# Editing a minibinder against a Chloroflexales CYTH domain-containing protein

A leucine on one of the target's helices sits at the heart of this site, surrounded by nonpolar side chains from the binder. The target is a CYTH domain-containing protein from Chloroflexales, and the binder is a helical miniprotein of 91 residues.

Target sequence: MPMEIEAKFRIGDPQVFPLLLALDRLGPYVLRPAPQHEEQRNTYYDTPDGCLRRARYGLRTREVQGRVIVTLKGPGQVQGGVHERAEWEAEVADPDPSAWPDGEVRCRVRALVTPDVPLVPFLTIHTHRHHIVVLSASHQEVAEVSLDESRIEAGGATDDFCELEIELRPAGTRRDLEALVAALGEHMVLMPEPRSKLERGLALLQEVVHDNDH

Starting binder: MREEFARVLGRFFRKMSEDEERIRSLIKIFYYLEQDYPGSQARELKRAAVREIADVLGRDRLRSALERAVREDGDPQAREALRLYREIFDR

The predicted pose of the binder on its target:
């Protein structure tokens, strides 16, 4: 089962991001920033009655650099800002769910939702993201740092926020994650974020619906 | 805010062991600031960064390191850092 394991932190002032991008090292780890940032358009889909949400799944397309990536995230655990969950991805030609090819993501979604009920968009999150690859002393890619400036759009309301994520790569261990968090904590105060971007967006959408009913 | 930027920056500069590393990092910071911020805000943050590295190195040592960087490499951002240094400290 492919697992995503990451530590997530709220960032109050994104002006610290250039500092992190300029660092060569963090503890014993070498930092290698990607030369280009990403502009992502993330669209979340569910059935009209929220079938995936009830099962604690998140389904999204990410449009980035002319590519479309579909991601399904399963139920998981969050403890102290560390998120662990199953994750399946596929590249597709079209963000429209009706056009997705057969494959792991489509198969798993089909198993979770009522047949013939459409998947509809309900939430958009725009993210400006910088990547930093983290190398161990033995030059293995053990983690990736993401520096995110995000805007959620839901029902005419917006929510702007910044996050720092440290996601383990296949060669990385939990010990590497703990060491990276400790090393980063020597430079700045880290505020763990227990919510996913989807959960943050659902909270905003709930507030909009509640306010409109009054 | 800007206070957190200064604090974090100061800690990073202090942990570095070589002035050349500090100047290289400052130059990289300047490029990222220009990429991500409008010109006036980028300039304000660049000035804050020059003040912080000056707090770590001292003004004379920073001037010497910046002058060396401009002389040896001539990177546009090294020249910008030296210009901002003079604006801040050479009243």

All structures and outcomes here are predictions, with no experiment behind them. The central leucine is target Leu19. Each variant edits the working design, the best binder so far, and is compared with it. Its edits are discarded unless they improve on it.

## Arg2 to Lys, Val8 to Ile, Tyr32 to Phe

With these edits, the binder is predicted to bind less readily. In its first helix, Lys2 stays peripheral, while Ile8 trades target Met188 for Val16. In its second, Phe32 keeps target Pro18 and Leu21 and adds His130. No single edit can be blamed.

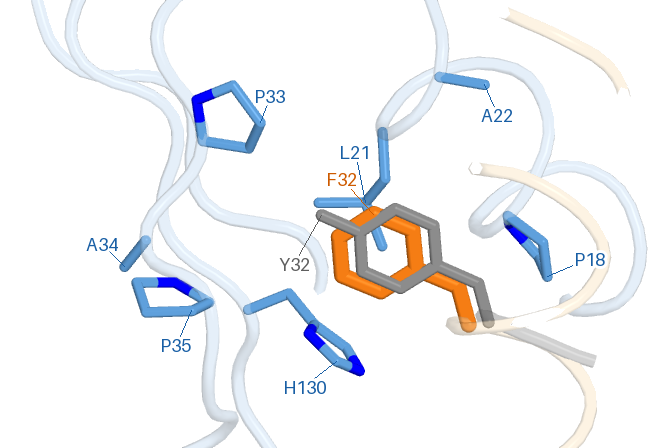
Tyr32 to Phe near target Pro18, Leu21 and His130, with the old side chain gray, the new one orange and target residues blue. In every panel, a dashed line is a polar contact in that particular model; only those that persist from model to model count as bonds in the text.

## Arg11 to Gln, Gln35 to Ser

Per the model, this pair probably leaves recognition intact. Gln11 rests against target His187 as arginine does, and Ser35 gives up only glancing contact with target His37 and His130.

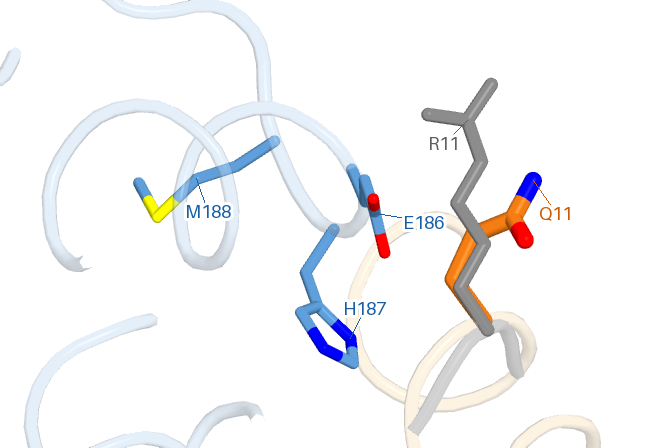
Arg11 to Gln beside target Glu186, His187 and Met188.

## Arg11 to Lys

For this variant, predicted affinity is similar to the working design's. Lysine also lies against target His187, a contact that apparently needs no arginine.

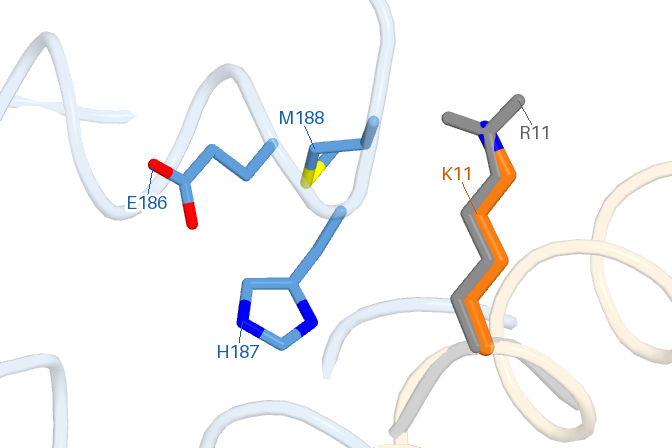
Arg11 to Lys beside target Glu186, His187 and Met188.

## Glu21 to Leu, Lys28 to Gln, Asp36 to Ser

Should these second-helix edits be made, recognition is expected to deteriorate sharply. They remove acids near target Asp24 and Glu149, but also Lys28's salt bridge to target Asp24 and Asp36's hydrogen bond to target His130. The binder cannot be placed reliably, so its new contacts are unknown.

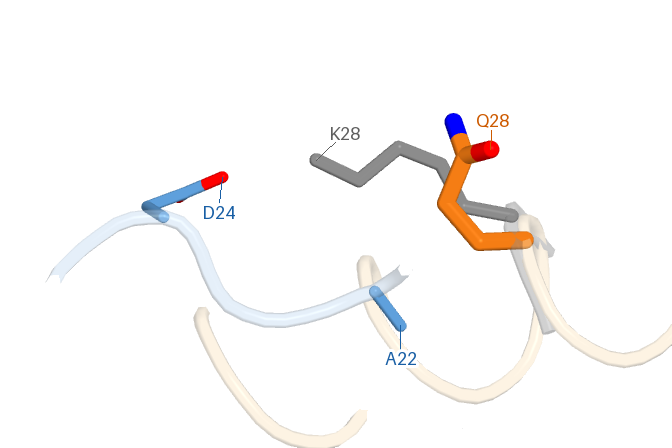
Lys28 to Gln near target Ala22 and Asp24.

## Lys15 to Arg

Carrying this edit, the binder is predicted to bind much as before. Arginine preserves the salt bridge to target Glu186, leaning on that residue instead of His187. Either positive side chain seems to serve.

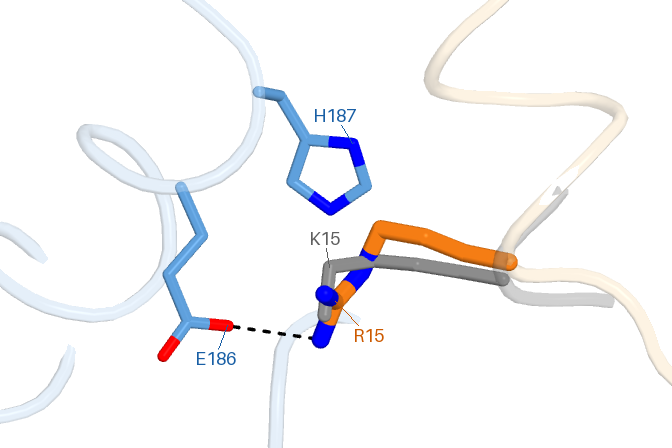
Lys15 to Arg beside target Glu186 and His187.

## Arg2 to Leu, Leu9 to Phe, Tyr37 to Trp

The model suggests that these edits impair recognition. Leu2 makes no lasting contact, and Phe9 meets target Leu19 as leucine does. In the binder's loop, Trp37 covers target Pro14, Gln15 and Pro18 but loses tyrosine's hydrogen bonding to the backbone. Broader contact does not guarantee a gain.

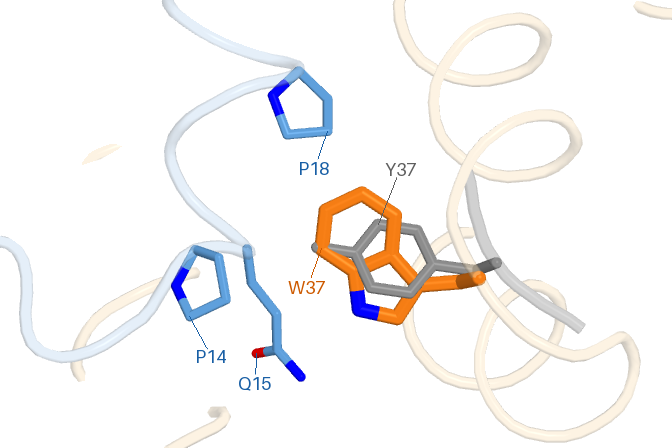
Tyr37 to Trp near target Pro14, Gln15 and Pro18.

## Met1 to Gly, Tyr37 to Phe

This variant's predicted affinity is higher than the working design's. Gly1 hydrogen-bonds through its backbone to target Asp13. Phe37 gives up tyrosine's hydrogen bonding and lies against target Gln15 and Pro18, whose nonpolar ring may suit it. Either edit could be responsible, and both carry forward.

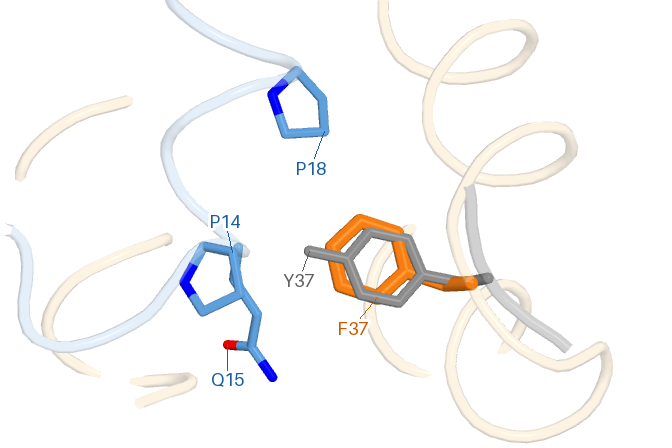
Tyr37 to Phe near target Pro14, Gln15 and Pro18.

## Arg2 to His

If this edit is made, recognition is expected to improve. Histidine only grazes target Gln15, as arginine does, and Gly1's hydrogen bond disappears, so the contacts do not explain the gain. His2 joins the working design.

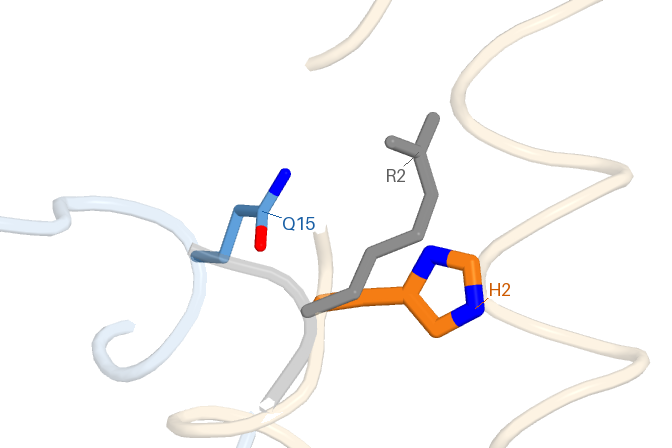
Arg2 to His near target Gln15.

## Glu4 to Lys, Tyr32 to Ser, Asp36 to Ser

With these edits, the binder is predicted to bind far less readily. Lys4 stays marginal. Ser32 hydrogen-bonds to the backbone of target Pro18 but no longer reaches Leu21 or His130, and Ser36 loses the hydrogen bond to target His130. The serines plausibly leave this patch poorly covered.

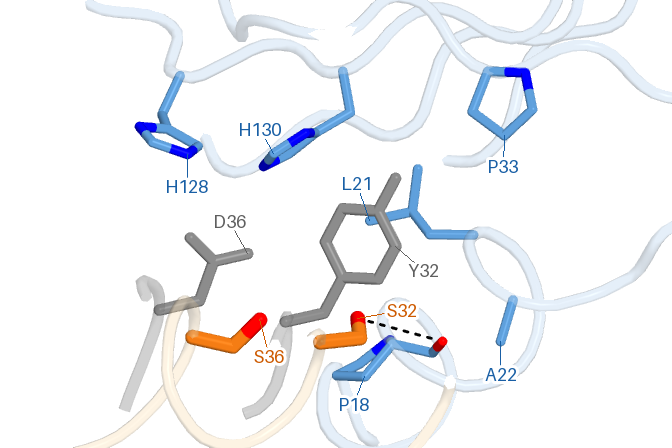
Tyr32 to Ser and Asp36 to Ser near target Pro18, Leu21 and His130.

## Leu33 to Phe, Asp36 to Met, Leu45 to Met

Per the model, these edits probably enhance recognition. Phe33 spans target Pro18 and Leu19, where leucine meets only Pro18. Met36 gives up the hydrogen bond to target His130, but removes an acid near Glu149 and nestles against Phe17, Pro18, Leu21 and His130.

In the binder's third helix, Met45 keeps contact with target Gln15, and Gln41 gains a hydrogen bond to it. Fuller nonpolar packing and less repulsion may explain the gain, though no edit is isolated. All three carry forward.

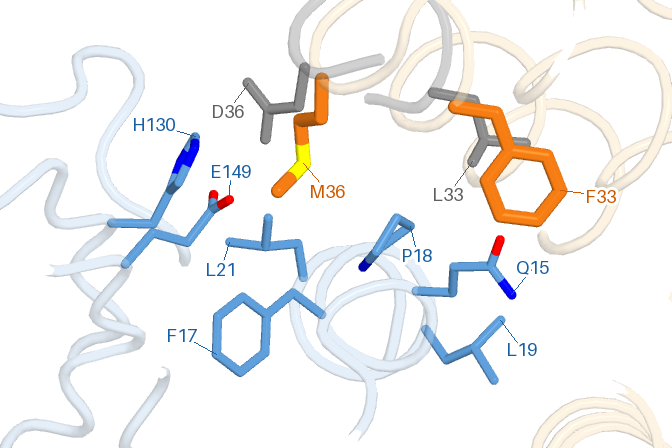
Asp36 to Met and Leu33 to Phe near target Phe17, Pro18, Leu19, Leu21, His130 and Glu149.

## Phe12 to Met, Gln41 to Leu

For this variant, predicted affinity falls below the working design's. Met12 still meets target Leu19 and Leu23, but Leu41 cannot hydrogen-bond to target Gln15. Losing either the ring or that bond could matter.

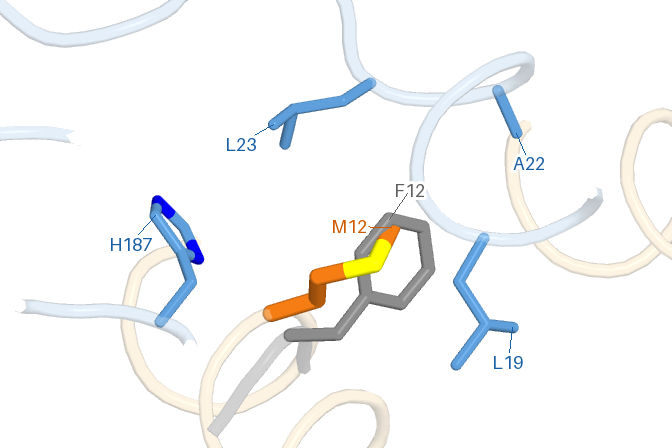
Phe12 to Met near target Leu19 and Leu23.

## Arg11 to Ala, Tyr32 to Pro, Gln41 to Asn

Should these edits be made, recognition is expected to deteriorate greatly. No dependable binding arrangement emerges. All three shorten side chains that contact the target. Proline also tends to break helices, making it a likely but unproven cause.

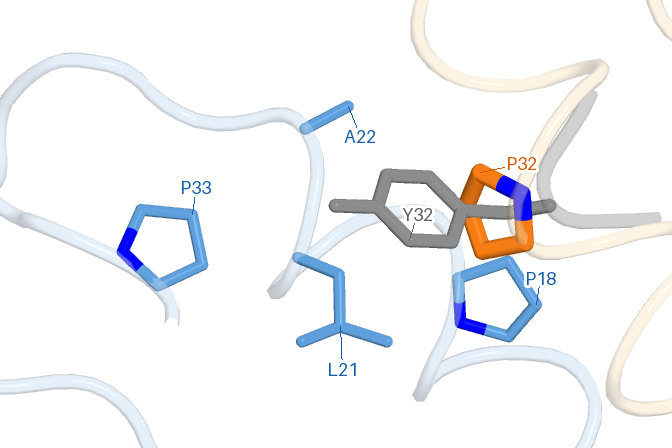
Tyr32 to Pro near target Pro18, Leu21 and Ala22.

## Phe12 to Met, Ile27 to Ser

Carrying this pair, the binder is predicted to bind less readily. Met12 keeps target Leu19 and Leu23, and binder position 27 has no stable contact either way. Gln41's hydrogen bond to target Gln15 disappears, suggesting a subtle shift in fit.

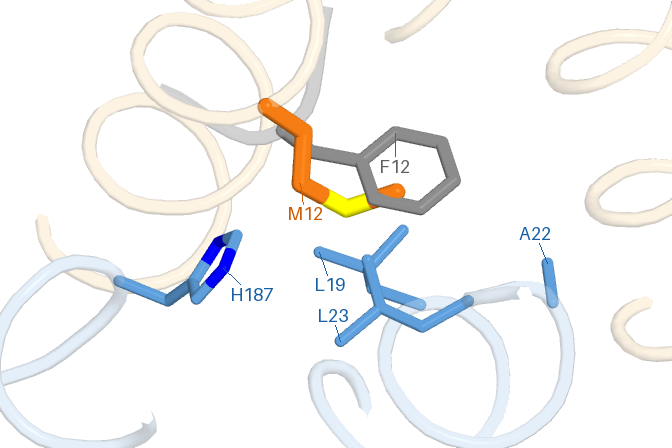
Phe12 to Met beside target Leu19, Ala22 and Leu23.

## Leu9 to Phe, Glu21 to Leu

The model suggests that this pair impairs recognition. Leu21 on the binder removes a like charge near target Asp24 but makes no lasting contact. Phe9 stays on target Leu19 while binder Val8 and Phe33 lose it, so the larger ring may crowd its neighbors.

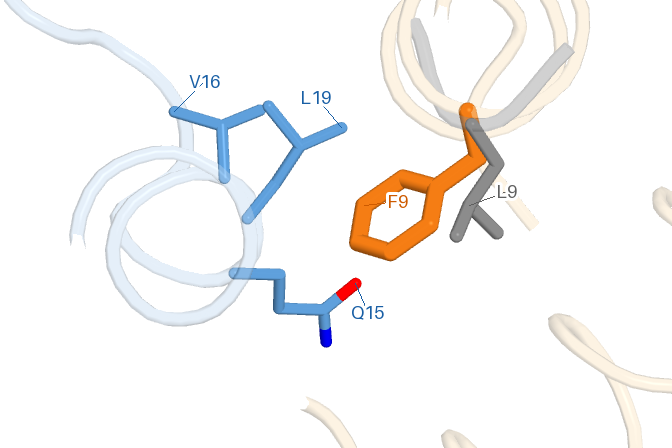
Leu9 to Phe near target Gln15, Val16 and Leu19.

## Val8 to Leu, Phe12 to Leu

This variant's predicted affinity is lower than the working design's. Leu8 trades target Met188 for His187, Leu12 keeps target Leu19 and Leu23, and Gln41 again loses its hydrogen bond. Side-chain shape may matter here as well as nonpolar character.

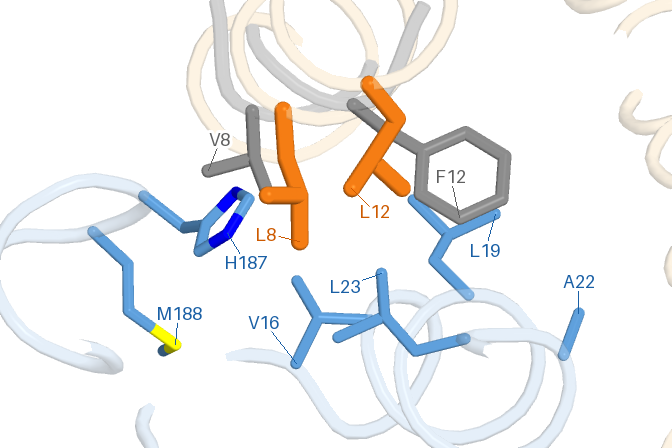
Val8 to Leu and Phe12 to Leu near target Leu19, Leu23, His187 and Met188.

## Glu4 to Asp

If this edit is made, recognition is expected to stay much the same. The shorter acid loses a faint contact with target Val189, which binder Glu3 now engages instead.

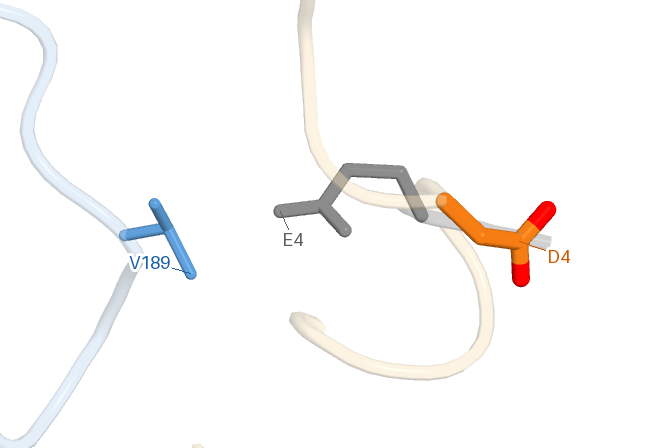
Glu4 to Asp near target Val189.

## Leu9 to Phe, Gln41 to Glu

With this pair, the binder is predicted to bind less readily. Glu41 loses the hydrogen bond to target Gln15. Phe9 meets target Leu19, but binder Phe33 again loses that contact, and Met36 slips off target Leu21. Crowding is again plausible.

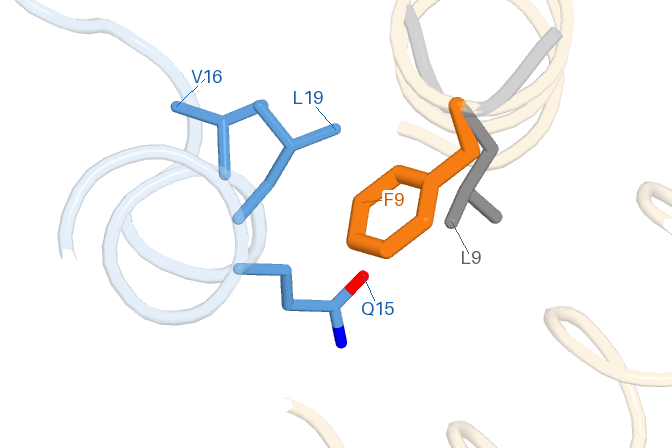
Leu9 to Phe beside target Gln15, Val16 and Leu19.

## The final design

The best design carries Met1 to Gly, Arg2 to His, Leu33 to Phe, Asp36 to Met, Tyr37 to Phe and Leu45 to Met. Its interface is confidently modelled and predicted to be far better than the starting one.

Final binder: GHEEFARVLGRFFRKMSEDEERIRSLIKIFYYFEQMFPGSQAREMKRAAVREIADVLGRDRLRSALERAVREDGDPQAREALRLYREIFDR

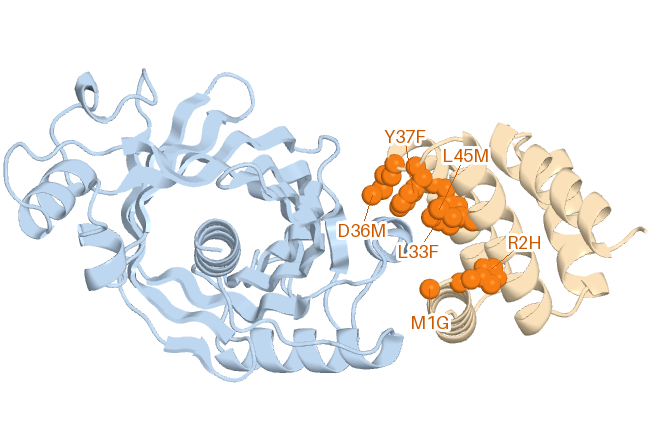
The final complex, with the target pale blue, the binder pale orange and side chains that differ from the start as orange spheres.

## What this target wants from a binder

The predictions favor close nonpolar packing around target Pro18 and Leu19. Binder Val8, Leu9, Phe12, Ile29 and Phe33 enclose Leu19, while Tyr32, Phe33, Met36 and Phe37 cover Pro18. The favored pattern is aromatic rings at 12, 32, 33 and 37, smaller aliphatic side chains at 8 and 9, and methionine at 36.

At the rim, the predictions favor keeping binder Gln41 and Met45 against target Gln15, Lys28 against target Asp24, and lysine or arginine at 15 against target Glu186. Binder position 11 accepts arginine, lysine or glutamine. Histidine is favored at 2, for reasons the contacts do not reveal.

The predictions argue against phenylalanine at binder position 9, serine or proline at 32, serine at 36, and replacing Val8, Phe12 or Gln41. These warnings all come from combined edits, so they are tendencies rather than isolated effects.